The target is the Ig-like V-type domain of the rat cell adhesion molecule CEACAM3.

Target sequence: QVSIESLPPQVVEGENVLLHVDNLPENLIAFVWYKGLTNMSLGVALYSLTYNVTVTGPVHSGRETLYSNGSLWIQNVTQKDTGFYTLRTISNHGEIVSNTSLHLHVYF

Starting binder sequence: QPHAPVVRFEKDGILAKFLVLPNGIAYVHAKDPKKGLAKWDLVDVKESEEDTYEDYLERARKVALEYIEELKNQ

Predicted structure:
């Protein structure tokens, strides 16, 4: 089961945070990070495992780096970064395998 | 190595890009930098088992053009 944790567990404005992913499923073709729980139009980035490339989404701020293990690095966080982040994984057959969320709270 | 798989183009001042995966799932994105509007989605452009990758690319491009028209009308 996919799990996500913030590192550090409590991040202060101006710091960097890793949304660290464990137990990423095998046999994926891609994974996508969204900002929010349900609004798929708020895509941050997609990683293609086939091509080993990242494609940025509409809400990518330029401060995010998506790693091949699914983890998302966010630099220089602000209060606008507080909220839910969702990782969606897509199988080689095009099916959604997992949809896992974490609430990131940025402290002053 | 082949050309980069991400296709990028501009029409009417709107920036578009798309990436087609081998299984027919396409990432399609358009952004109007002047209005600050954007649209993107994951779109299944596979219609039959006989489709080629070029068929997927053509359909993804059409979706990107649709997004451009939508952003122009906002």
């Amino acid at each position: 089961q996919v799990s996500i944790e913030s590192l550090p567990p409590q991040v202060v404005e101006g710091e960097n945070v890793l949304l660290h992913v464990d137990n990423l499923p095998e046999n994926l073709i891609a994974f996508v990070w969204y900002k929010g729980l349900t609004n798929m139009s708020l895509g941050v980035a997609l990683y293609s495992l086939t091509y080993n490339v990242t494609v940025t989404g509409p809400v990518h701020s330029g401060r995010e780096t998506l790693y091949s293990n699914g983890s998302l690095w966010i630099q220089n966080v602000t209060q606008k970064d507080t909220g839910f982040y969702t990782l969606r994984t897509i199988s080689n057959h095009g099916e959604i395998v997992s949809n896992t969320s974490l609430h990131l709270h940025v402290y002053f | 190595q082949p050309h980069a798989p991400v296709v990028r183009f501009e029409k009417d001042g709107i920036l578009a890009k798309f990436l087609v995966l081998p299984n027919g799932i396409a990432y399609v994105h358009a952004k109007d930098p002047k209005k600050g509007l954007a649209k993107w989605d994951l779109v299944d452009v596979k219609e039959s088992e006989e489709d080629t990758y070029e068929d997927y690319l053509e359909r993804a491009r059409k979706v990107a053009l649709e997004y451009i028209e939508e952003l122009k009308n906002q």

All structures and binding outcomes described here are computed by a model, and none is measured.

What happens if the binder takes three swaps: leucine 21 to glutamine in strand 2, asparagine 23 to glutamine in a loop, and tryptophan 40 to tyrosine in strand 4?

Prediction: The step is expected to hurt, so the starting design remains the current lead. Neither version can be placed reliably on the target, leaving no contacts to explain the difference.

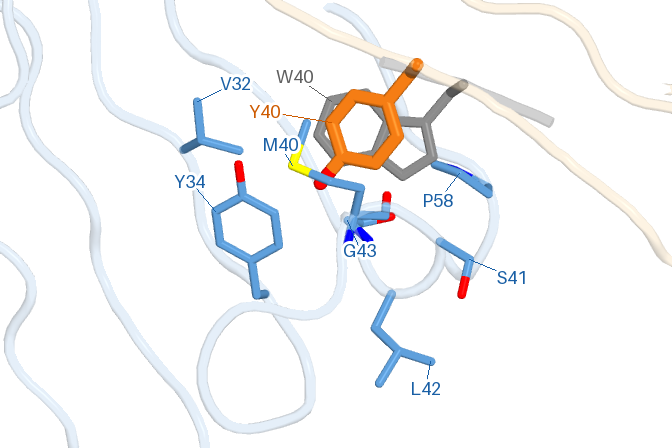
Binder tryptophan 40 to tyrosine is shown with target Tyr34, Ser41, Gly43 and Pro58, with the old side chain gray, the new one orange and target residues blue. Here and below, any dashes link polar atoms that lie close in one sampled model; the text counts only contacts that most of the models share.

How does the binder fare with proline 5 to aspartate, in a loop?

Prediction: The swap is predicted to diminish binding and is dropped. It trades a rigid ring for a negative charge, but with both placements uncertain, the cause is unclear.

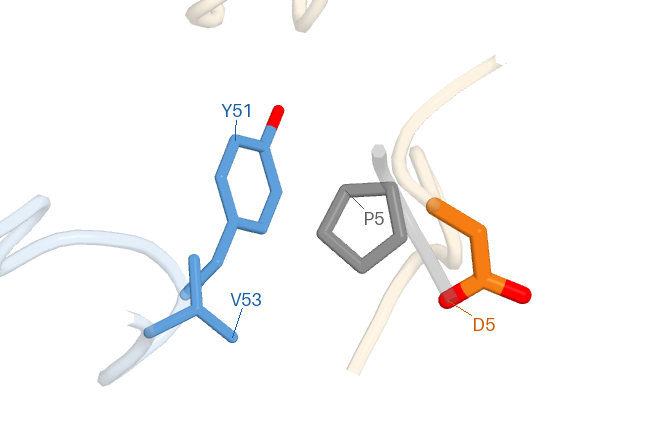
Binder proline 5 to aspartate is shown with target Tyr51 and Val53.

What about tyrosine 27 to alanine, in the binder's strand 3?

Prediction: The modelled interface improves, and this becomes the current lead. The binder now takes a defined position, with its Ala27 just grazing target Leu46 and Val55. Since alanine adds so little contact, the likely benefit is removing a ring that obstructs the approach to these hydrophobic strand residues.

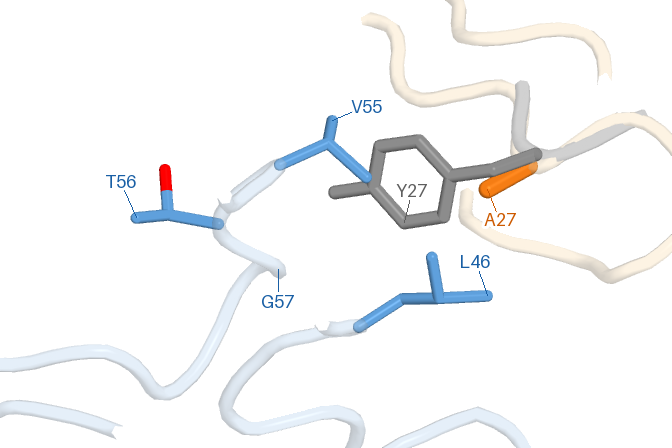
Binder tyrosine 27 to alanine is shown with target Leu46, Val55, Thr56 and Gly57.

What follows from valine 6 to isoleucine in a binder loop, with lysine 17 to leucine and leucine 19 to phenylalanine in strand 2?

Prediction: The modelled interface deteriorates sharply, and the swaps are discarded. In the current lead, binder Val6 brushes target Val53 and Thr54, binder Lys17 rests on target Val55 and hydrogen-bonds to Thr56, and binder Leu19 lies against target Tyr51, Val53 and Val55. The variant has no dependable placement. A lost hydrogen bond or crowding by phenylalanine could be responsible, but no swap is isolated.

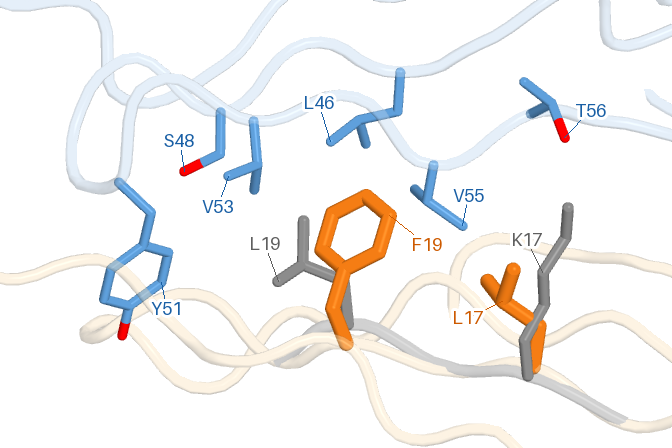
Binder leucine 19 to phenylalanine and lysine 17 to leucine are overlaid on the earlier pose, with target Tyr51, Val53, Val55 and Thr56.

And if the binder's only swap is lysine 17 to histidine?

Prediction: Expected binding is essentially unchanged, and the current lead keeps lysine. Histidine still meets target Val55 and hydrogen-bonds to the backbone of Thr56, so it appears to do much the same job.

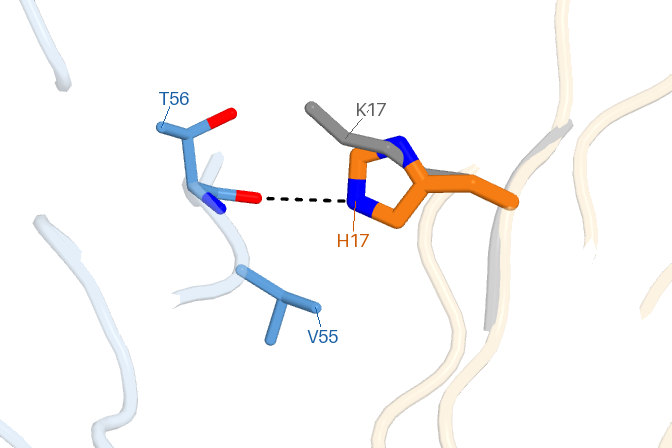
Binder lysine 17 to histidine is shown with target Val55 and Thr56.

What does alanine 27 to tyrosine do alongside two binder loop swaps, glutamine 1 to methionine and glutamate 50 to glycine?

Prediction: This is expected to hurt badly and is not kept. Binder Gln1 and Glu50 have no lasting target contact to lose, yet the placement becomes uncertain again. Restored bulk beside target Leu46 and Val55 is the likeliest cause, given the earlier single swap at binder position 27.

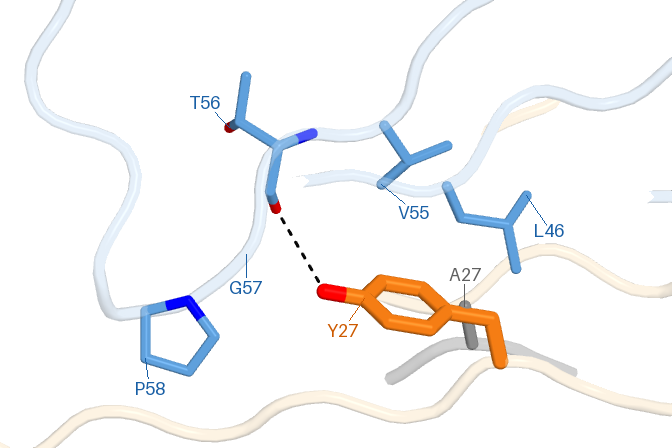
Binder alanine 27 to tyrosine is shown with target Leu46, Val55 and Thr56.

How does histidine 29 to methionine, in the binder's strand 3, play out?

Prediction: It is predicted to diminish binding, so histidine stays. Methionine retains contact with target loop residues Gly57 and Pro58 but loses histidine's hydrogen bond to the Thr56 backbone. Elsewhere, binder Lys17 gains a bond to that backbone and binder Trp40 reaches target Val55, while binder Leu19, Leu21 and Leu42 lose contact with target Val53, Ala30 and Leu46, respectively. In this setting, the losses may outweigh the gains.

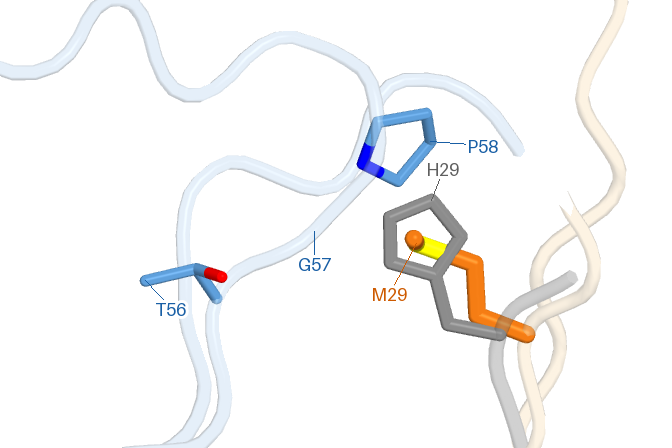
Binder histidine 29 to methionine is shown with target Thr56, Gly57 and Pro58.

What comes of leucine 21 to isoleucine in the binder?

Prediction: The modelled interface deteriorates severely, and the swap is rejected. Binder Leu21 nestles against target Ile29, Ala30 and Ser48, whereas the variant finds no convincing fit. Isoleucine is equally large but branches nearer the backbone, suggesting that shape matters here as well as hydrophobicity.

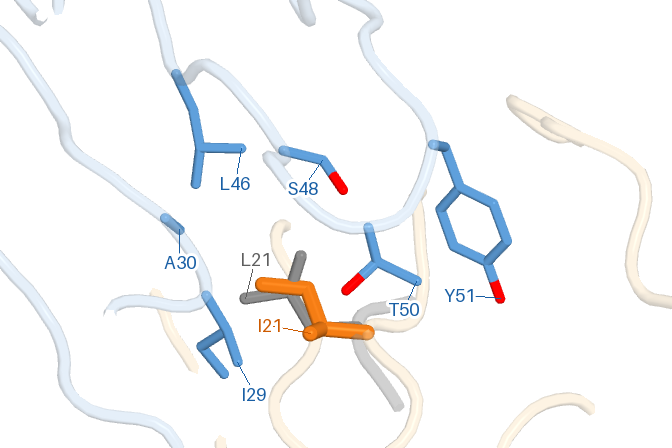
Binder leucine 21 to isoleucine is shown with target Ile29, Ala30 and Ser48.

Next door on the binder's strand 2, what about valine 20 to leucine?

Prediction: This swap is expected to hurt greatly and is set aside. Binder Val20 only skims target Tyr51, yet with leucine the placement is unreliable. That slight contact does not explain so large an effect.

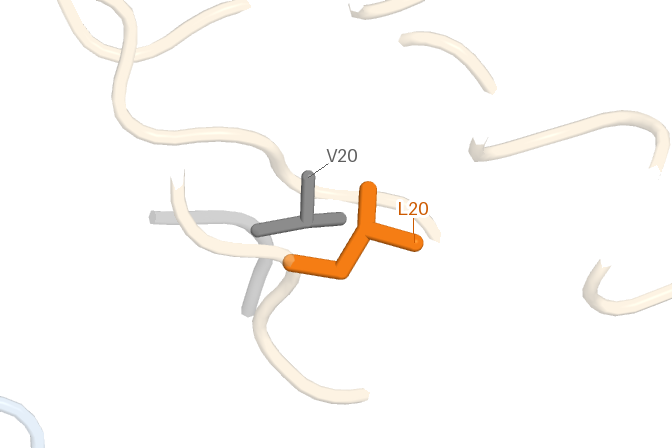
Binder valine 20 to leucine is shown, with no target residue close enough to draw.

Suppose the binder combines valine 6 to isoleucine, lysine 17 to histidine and, in strand 4, aspartate 44 to asparagine?

Prediction: The combination is predicted to boost binding, and all three swaps enter the current lead. Where binder Val6 grazes target Val53 and Thr54, the larger Ile6 sits against Val53 and Val55. Binder His17 hydrogen-bonds to the target's Thr56 backbone without lysine's Val55 contact, and binder Leu21 loses target Ala30. Binder position 44 sheds a charge but has no stable contact either way. Fuller hydrophobic packing is a plausible reason, though no single swap can take the credit.

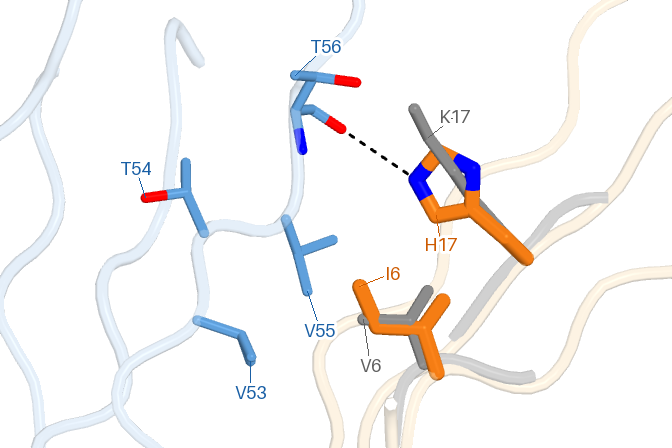
Binder valine 6 to isoleucine and lysine 17 to histidine are shown with target Val53, Thr54, Val55 and Thr56.

What is the effect of tyrosine 67 to tryptophan, in the binder's helix?

Prediction: Modelled binding holds about level, and tyrosine is retained. Neither ring engages the target consistently. Binder Ala4 gains contact with target Tyr51, while binder Pro5 loses target Tyr51 and Val53, and the backbone of binder Val20 loses its hydrogen bond to that tyrosine. These shifts appear to have little net effect.

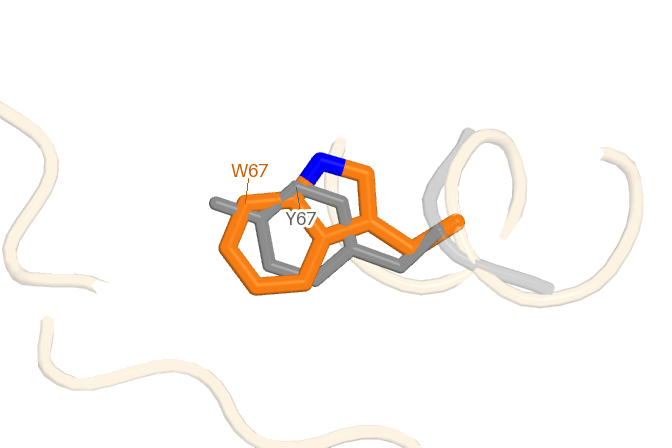
Binder tyrosine 67 to tryptophan is shown, with no target residue close enough to draw.

How does the binder respond to leucine 21 to valine, asparagine 23 to glutamine and, in strand 4, leucine 42 to valine?

Prediction: The step is predicted to diminish binding greatly and is abandoned. In the current lead, binder Leu21 contacts target Ile29 and Ser48, binder Asn23 touches target Ile29 and hydrogen-bonds to the Asn92 backbone, and binder Leu42 meets target Leu46. The variant has no settled position. The valines may fall short, or glutamine may misplace its amide, but these effects cannot be separated.

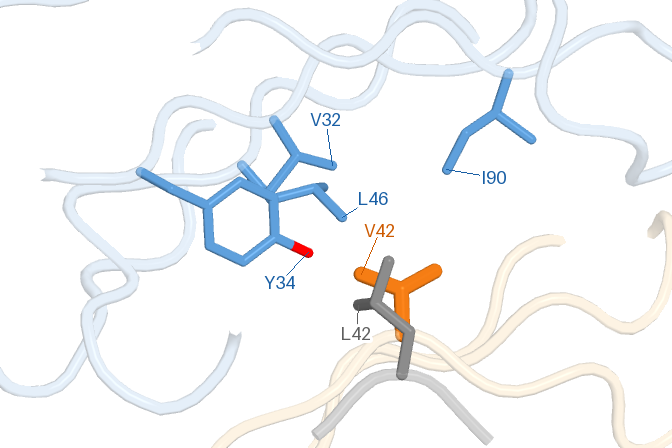
Binder leucine 42 to valine is shown with target Val32, Tyr34, Leu46 and Ile90.

What if the binder's strand 4 takes alanine 38 to serine?

Prediction: The modelled interface deteriorates, so alanine stays. Both residues make only glancing contact with target Pro58. The added hydroxyl may lack a partner beside that nonpolar ring, though the contacts reveal no cause.

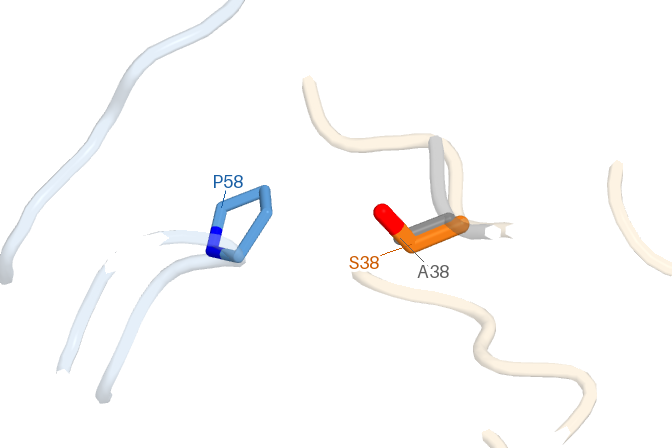
Binder alanine 38 to serine is shown with target Pro58.

With Ile6, His17 and Asn44 in the binder, how does valine 20 to leucine fare?

Prediction: Again it is expected to hurt severely, and the current lead stands. Binder Val20 hydrogen-bonds through its backbone to target Tyr51, while the variant cannot be placed with confidence. Leucine offers the same backbone, so its larger side chain may be disturbing the binder's own packing.

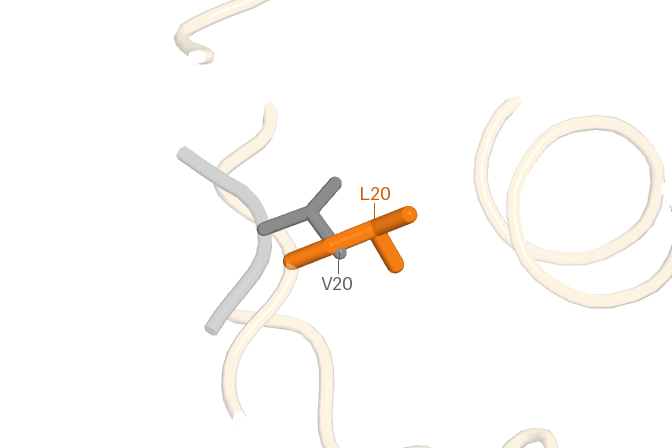
Binder valine 20 to leucine is shown, with no target residue near enough to include.

What results from leucine 21 to isoleucine, asparagine 23 to glutamate and tryptophan 40 to glutamine in the binder?

Prediction: Together they are predicted to diminish binding steeply, and none is kept. Binder Trp40 spreads across target Ser41, Gly43, Thr56, Gly57 and Pro58, where glycines leave room for a flat ring. Glutamine probably cannot cover that patch, and glutamate lacks the side-chain donor for a bond to the target's Asn92 backbone. The variant loses its defined placement, but isoleucine at binder position 21 does that alone in an earlier step, so the cost of the other swaps is unknown.

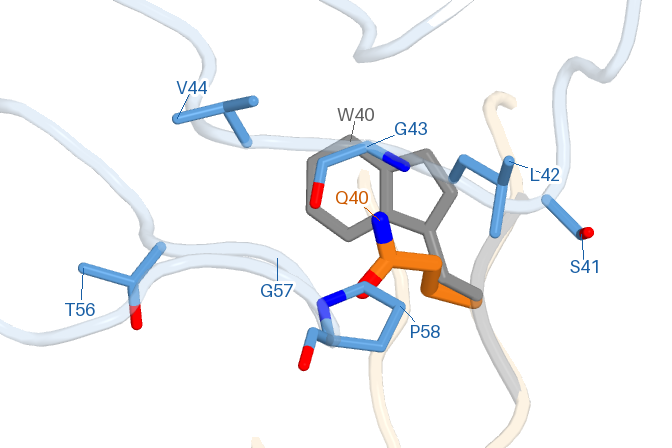
Binder tryptophan 40 to glutamine is overlaid on the earlier pose, with target Ser41, Gly43, Thr56, Gly57 and Pro58.

With Ile6, His17 and Asn44 in the binder, what does histidine 29 to methionine do?

Prediction: Here the swap is expected to help, and it joins the current lead. As before, methionine lies against target Gly57 and Pro58 and gives up the Thr56 backbone bond, but the earlier losses elsewhere do not recur. Perhaps binder His17, already bonded to that backbone, makes the bond from position 29 dispensable. The local contacts alone do not explain the reversal.

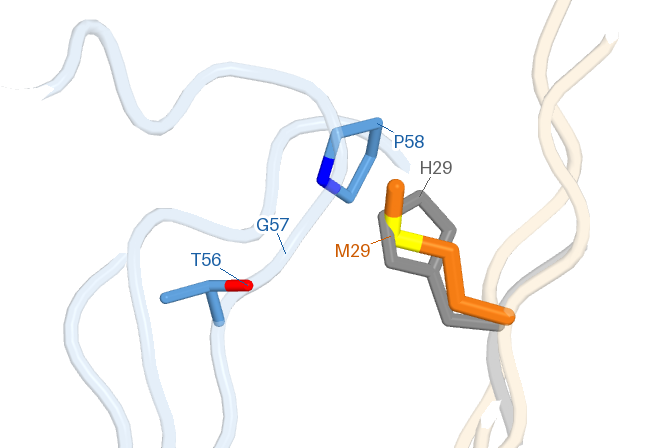
Binder histidine 29 to methionine is shown with target Thr56, Gly57 and Pro58.

This design is the best overall, carrying Ile6, His17, Ala27, Met29 and Asn44. Its interface is modelled with confidence, and its predicted binding is far better than the start's.

Final binder sequence: QPHAPIVRFEKDGILAHFLVLPNGIAAVMAKDPKKGLAKWDLVNVKESEEDTYEDYLERARKVALEYIEELKNQ

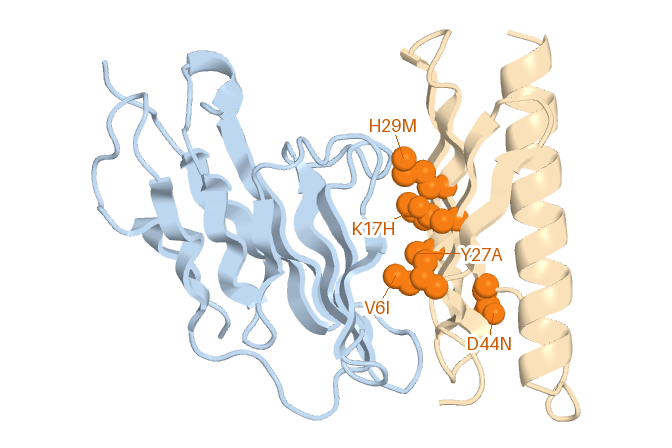
The whole final complex is shown with the target pale blue, the binder pale orange and side chains that differ from the start as orange spheres.

The predictions favor a binder that covers the target's Tyr51, Val53 and Val55 with nonpolar side chains, here Pro5, Ile6 and Leu19. Binder position 17 suits a residue that can hydrogen-bond to target Thr56, such as histidine or lysine. Binder Leu21, Pro22 and Asn23 gather around target Ile29, while the backbone of binder Val20 bonds to target Tyr51. Binder Leu42 meets target Leu46, and binder Ile25 meets target Gly94. The target's Gly57 and Pro58 accommodate the broad ring of binder Trp40 alongside Met29, although methionine is favored only in the later background.

The predictions also favor keeping binder position 27 small, with valine at 20 and leucine at 21. They argue against tyrosine at 27, leucine at 20, isoleucine at 21 and serine at 38. Replacing binder Leu19, Asn23, Trp40 or Leu42 looks risky too, though that evidence comes only from combined swaps.